Designing a minibinder for a DUF2188 domain-containing protein

The target is a DUF2188 domain-containing protein from Bacillaceae, or possibly one domain of it: MSRMIVTVKRGKKWANILDGNYRSSSTHLTQQDAIEVAKNRAQQKGYEHVIYRKDGTIREVNKYLPLTIQK

The starting design is a 91-residue minibinder: DAVSVDEMSEATLRKQSRHGLRFFRSFARDAGVLPESEIESLTEEKLERLSADTLREFLREYRKFIRSEDMVAHVPSLAAALESLMEEAAQ

Modelled complex:
């Protein structure tokens, strides 16, 4: 089952939130740092990665196949 | 870099609204502040029936939720807004 991880601005920092599990989000000082962490998770697990702009619109959506499928 | 909701094409409005609804439903379910029946009633099928102008209204409200430092606190208001928009479209 494909899940979604989102990268969003939270206050002065950037957070990654896995859908249905906001308590496990990670936080980072910059969008780029947040994106790198979320991308690594999305690539490993086959998540869809949605990157939000500061204004709340979507900047980018990336879809990945999980590494176990790609083997 | 910023793209106004008012200037989005219909295709973009629908794509962003689908992603927004999927995330909102999952987030609301995990936060546990809405009845499951209410979350289940907010379907992609109902979303796809909305006009472009109505989807702009949804995305304006969704942006308030997604930009909030306390997203849990905004769940009831966004759910109510979406329910109202979907009910209006059904008439």
């Amino acid at each position: 089952m494909s899940r979604m991880i989102v990268t969003v601005k939270r206050g002065k920092k950037w957070a990654n939130i896995l859908d249905g599990n906001y308590r496990s989000s990670s936080t980072h000082l910059t969008q780029q740092d947040a994106i790198e962490v979320a991308k690594n998770r999305a690539q490993q697990k086959g998540y869809e990665h949605v990157i939000y702009r500061k204004d709340g619109t979507i900047r980018e959506v990336n879809k990945y196949l999980p590494l176990t499928i790609q083997k | 870099d910023a793209v106004s909701v008012d200037e989005m094409s219909e295709a973009t409005l629908r794509k962003q609204s689908r992603h927004g609804l999927r995330f909102f439903r999952s987030f609301a379910r995990d936060a546990g502040v809405l009845p499951e029946s209410e979350i289940e009633s907010l379907t992609e099928e109902k979303l796809e029936r909305l006009s472009a102008d109505t989807l702009r209204e949804f995305l304006r409200e969704y942006r308030k939720f997604i930009r909030s430092e306390d997203m849990v606190a905004h769940v009831p208001s966004l759910a109510a807004a979406l329910e109202s928009l979907m009910e209006e479209a059904a008439q």

The site spans target strands bearing M4, V6, V8, I17, E48, V50, Y52 and V61, and target loops that include G11, D19 to R23, and K54 to I58. The binder meets it mainly through helices 1 and 4. All structures and outcomes here are computed rather than measured, with binding judged from models of the complex. Each variant places one mutation in the current lead, the best binder so far.

S26N alters a helix 1 serine that rests against target D19. The predicted binding verdict is neutral, and serine stays. Asparagine adds a hydrogen bond to D19, which may only replace bonds that both groups could make with water.

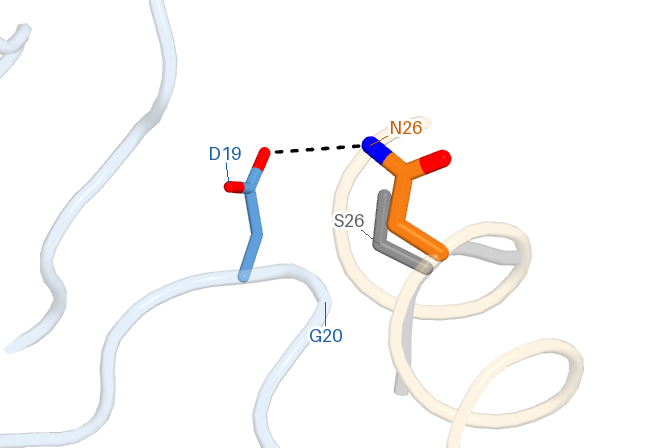
S26N beside target D19 and G20, with the old side chain gray, the new one orange and target residues blue. These views use one predicted model apiece and draw its polar contacts as dashes; a bond that most other predictions lack is treated as absent in the text.

R67Y replaces a helix 4 arginine lying against target D55 and G56. Modelled binding shows a large loss relative to the current lead. Tyrosine hydrogen-bonds to the backbone of target K54, D55 and G56, but binder D30, R63 and I66 lose interactions with target Y22, G56 and Y52, respectively. Accommodating the rigid ring may disturb the wider interface.

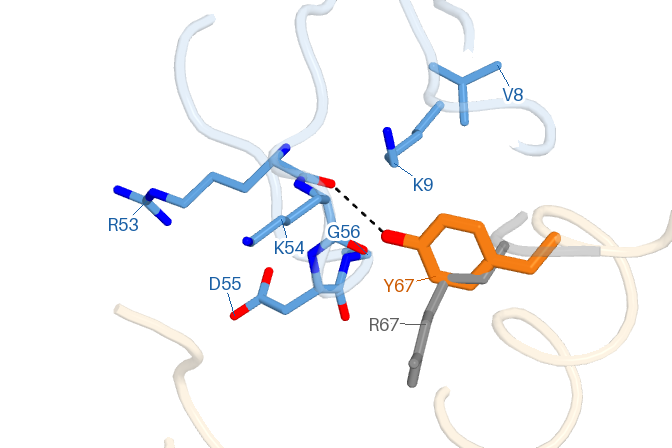
R67Y with target V8, K9 and R53 to G56.

R22M removes a helix 1 arginine that touches target M4 and forms a salt bridge with target E48. The binder's predicted hold is looser, so arginine stays. Methionine still meets M4 but cannot pair with E48, though this alone does not establish the cause.

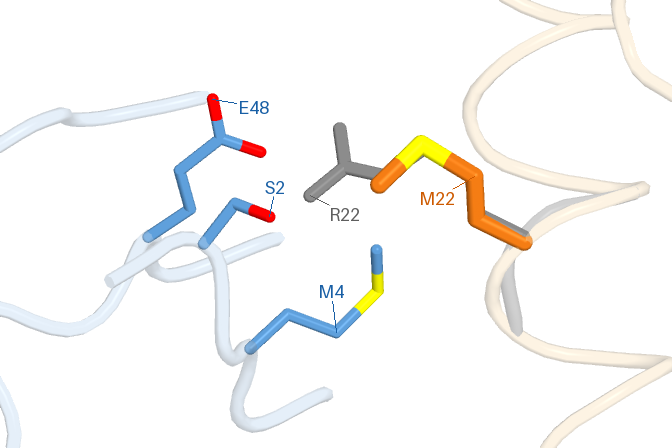
R22M with target S2, M4 and E48.

R67I returns to the arginine beside target D55 and G56. The computed verdict is favorable, and this variant becomes the current lead. Isoleucine only grazes target K9 and K54 to G56, while binder S26 loses touch with target D19. A compact side chain may fit beside this loop more easily than arginine or tyrosine.

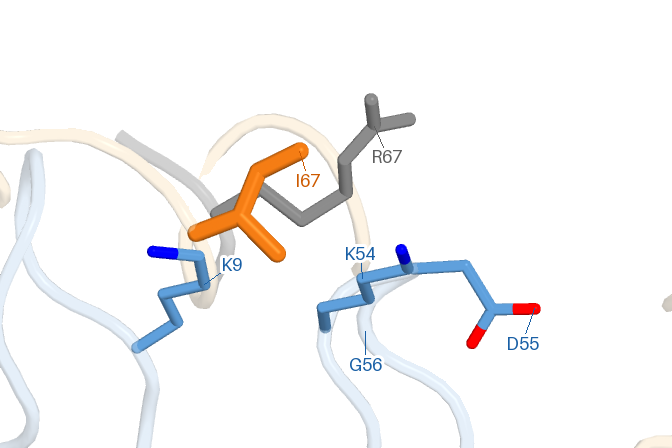
R67I with target K9, K54, D55 and G56.

E69H changes a binder loop glutamate that sits against target G11. The result is a predicted loss of binding, and the mutation is dropped. Histidine also touches G11, so the contacts leave the loss unexplained.

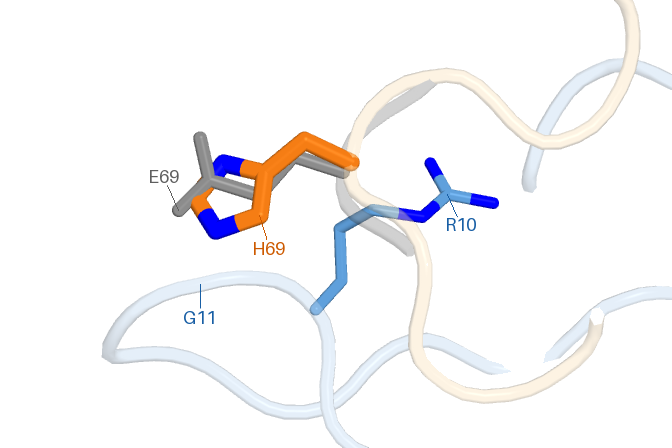
E69H with target R10 and G11.

Q16R replaces a helix 1 glutamine that lies against target I58 and hydrogen-bonds to its backbone. The modelled hold is much looser. Arginine still touches I58 but lacks the hydrogen bond, and binder M8 and H19 part from target T57 and I58, respectively. Glutamine's amide probably helps align this region in a way the longer, charged side chain cannot.

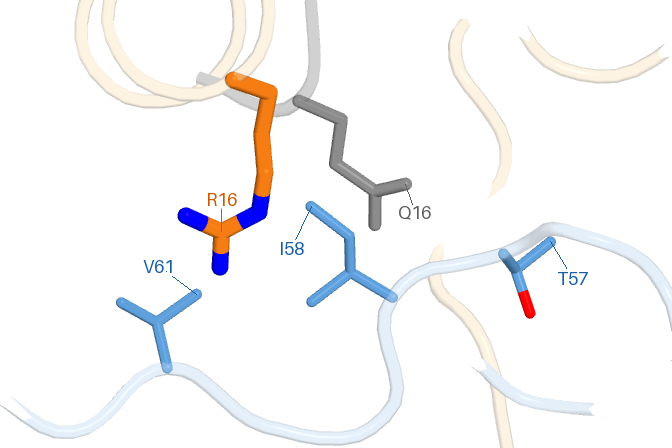
Q16R with target T57, I58 and V61.

R22P puts proline in place of the helix 1 arginine that meets target M4 and E48. The predicted verdict is neutral, and arginine remains. Proline makes no lasting target contact, while binder S26 regains target D19. The salt bridge therefore seems dispensable, at least in this lead, and its removal is an incomplete explanation for R22M.

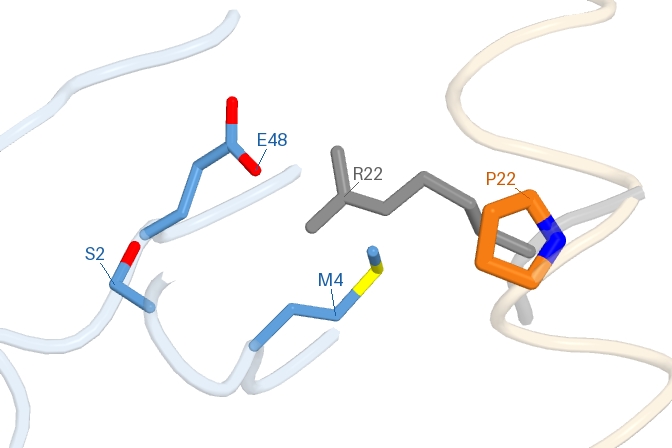
R22P with target S2, M4 and E48.

V72L enlarges a helix 5 valine that touches target Y22. Computed binding is level with the current lead, which stands. Leucine does not settle against the target, and binder S26 again picks up target D19. The valine's contact may contribute little.

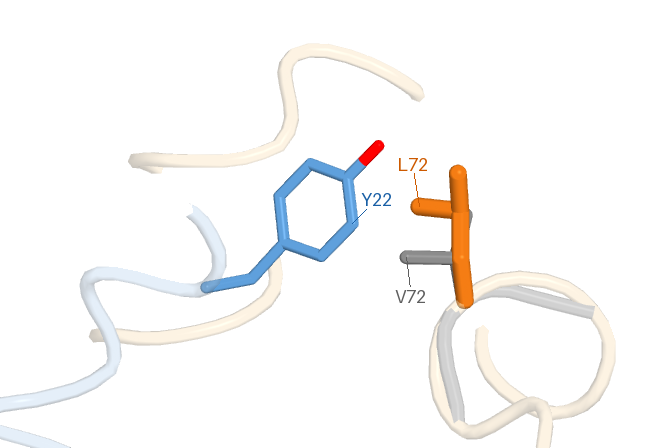
V72L with target Y22.

A2V changes a loop alanine near the binder's N terminus that just brushes target R53 and D55. The expected hold is neither tighter nor looser, so alanine stays. Valine brushes the same residues, suggesting a position too peripheral for added bulk to matter.

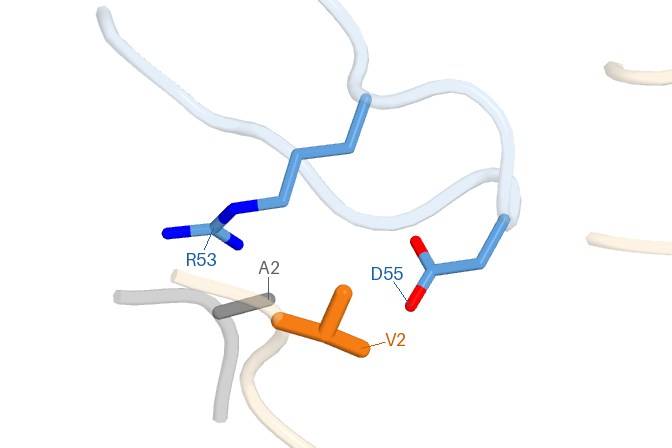
A2V with target R53 and D55.

F23L removes a helix 1 aromatic ring that, in the current lead, covers target M4, V6, I17 and G20. The predicted verdict is strongly unfavorable. Leucine reaches only M4 and V6, although binder M71 gains contact with target R10. This patch apparently needs the breadth of the ring as well as its hydrophobicity.

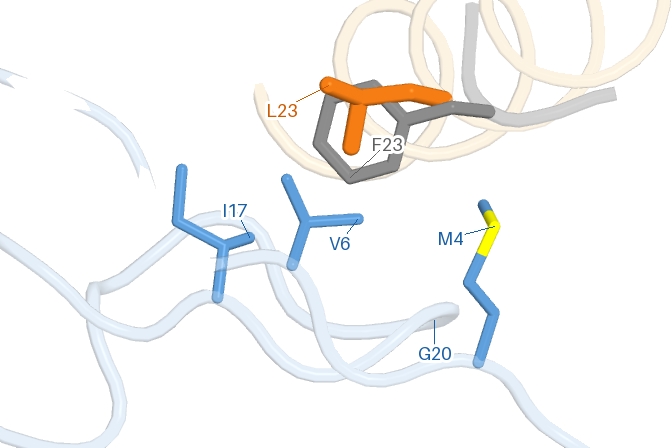
F23L with target M4, V6, I17 and G20.

H19Y replaces a helix 1 histidine that rests on target I58 and V61. Modelled binding shows a gain, and this variant, which also carries R67I, becomes the current lead. Tyrosine keeps those contacts, extends to target M4, E48 and V50, and hydrogen-bonds to E48; binder S26 also regains target D19. The larger ring likely covers the nonpolar strand surface better while bringing its hydroxyl to the carboxylate.

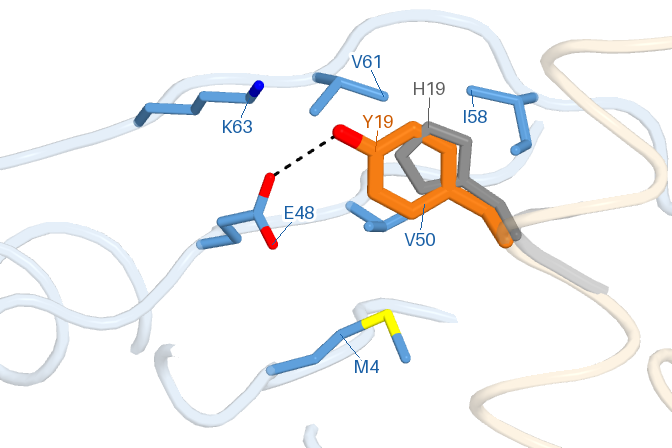
H19Y with target M4, E48, V50, I58, V61 and K63.

V72A trims the helix 5 valine beside target Y22. The predicted hold is about the same, and valine is retained. Alanine still touches Y22, and binder M71 picks up target R10. Together with V72L, this suggests that modest size changes matter little here.

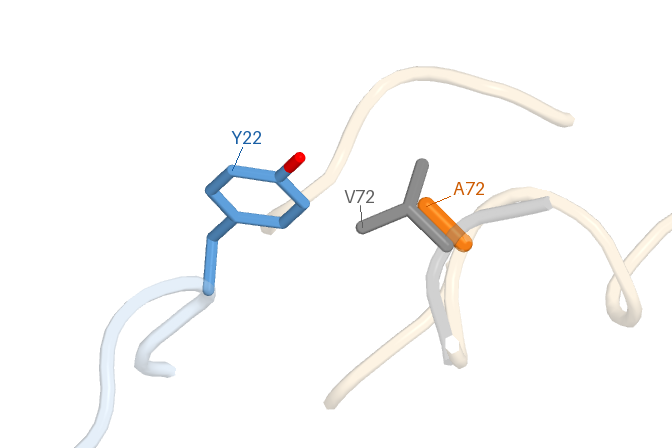
V72A with target Y22.

E69K reverses the charge of the binder loop glutamate, which now touches target R10 as well as G11. The computed verdict is neutral, leaving the lead unchanged. Lysine keeps only G11, so any attraction between glutamate and R10 seems to add little.

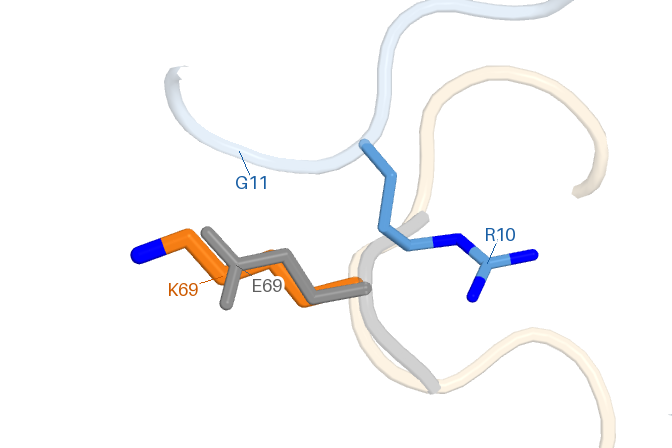
E69K with target R10 and G11.

M8I replaces a binder loop methionine that leans on target T57. The result is a large predicted loss of binding. Isoleucine touches target I58 instead, and the binder sits differently on the target. A shorter, branched side chain may be unable to support the arrangement that flexible methionine allows, though the shift makes a local cause hard to assign.

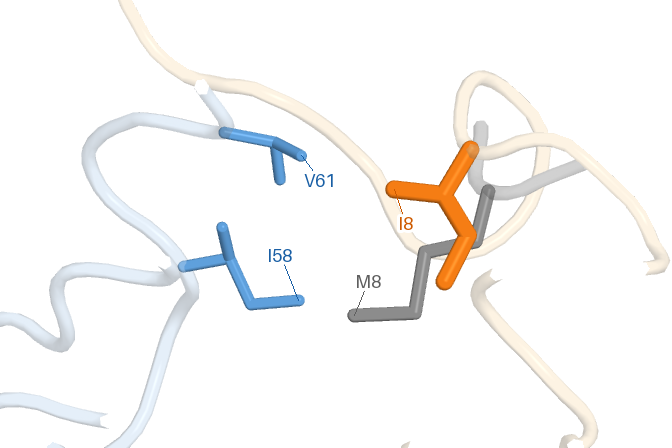
M8I with target I58 and V61, the old binder overlaid on the new pose.

E69Q neutralizes the binder loop glutamate next to target R10 and G11. The modelled hold is neither tighter nor looser, and glutamate stays. Like lysine, glutamine contacts only G11. Since negative, neutral and positive residues all serve, histidine's penalty in an earlier lead is unlikely to reflect charge alone.

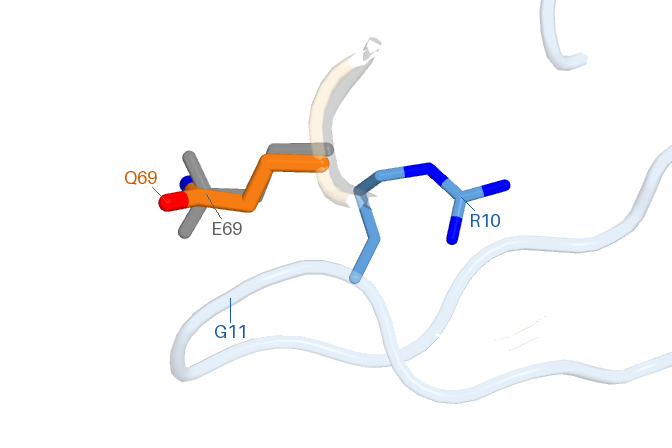
E69Q with target R10 and G11.

I66V shortens a helix 4 isoleucine that sits against target V8, Y52 and G56. The predicted verdict is favorable, and the variant becomes the current lead. Valine keeps Y52 and G56 but gives up V8. Binder F27 gains target G20, while binder F23 loses target M4, and hydrogen bonds from binder D1 to target R53 and binder S26 to target G20 disappear. The smaller side chain may let the helices settle more comfortably, but the contacts do not clearly explain the gain.

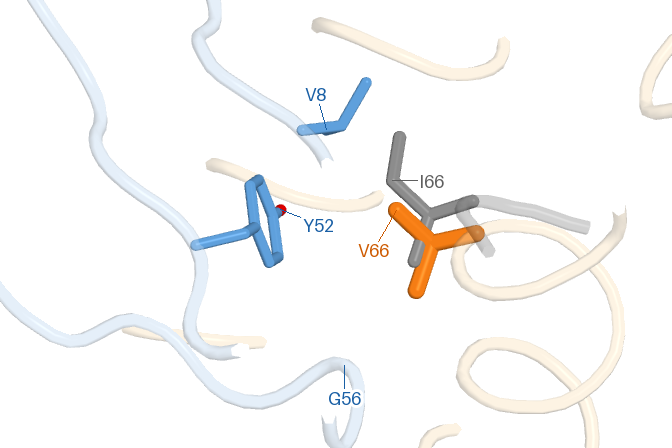
I66V with target V8, Y52 and G56.

The best design overall combines H19Y, I66V and R67I. Its interface is modelled with confidence, and it is predicted to bind far better than the starting design.

Its sequence is: DAVSVDEMSEATLRKQSRYGLRFFRSFARDAGVLPESEIESLTEEKLERLSADTLREFLREYRKFVISEDMVAHVPSLAAALESLMEEAAQ

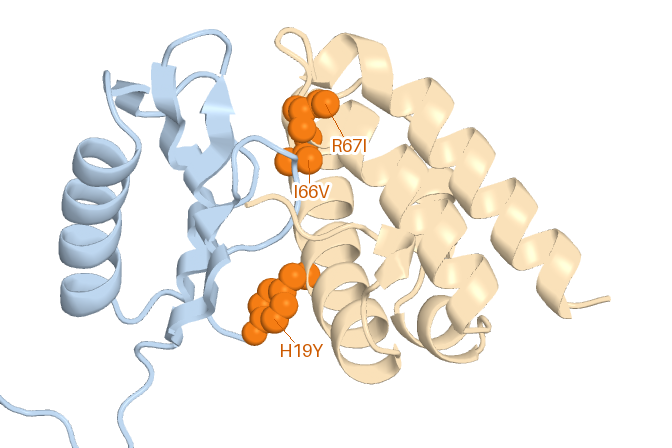
The final complex, with the target pale blue, the binder pale orange and the side chains from H19Y, I66V and R67I as orange spheres.

For this target, the predictions favor broad aromatic side chains on binder helix 1: tyrosine at 19, covering nonpolar strand residues and hydrogen-bonding to target E48, and phenylalanine at 23, over target V6 and I17. They also favor keeping binder Q16 for its bond to the backbone of target I58, and binder M8 beside target T57. On helix 4 they prefer compact, branched residues, valine at 66 and isoleucine at 67, facing target Y52 and the loop around D55. Binder F27, D30, Y62 and R63 also line the interface, but their roles are untested.

Binder positions 2, 26 and 72 tolerate the substitutions tried, 69 accepts lysine or glutamine, and 22 accepts proline. The predictions argue against methionine at 22 and histidine at 69, and most strongly against isoleucine at 8, arginine at 16, leucine at 23 and tyrosine at 67, where new hydrogen bonds come with lost contacts elsewhere.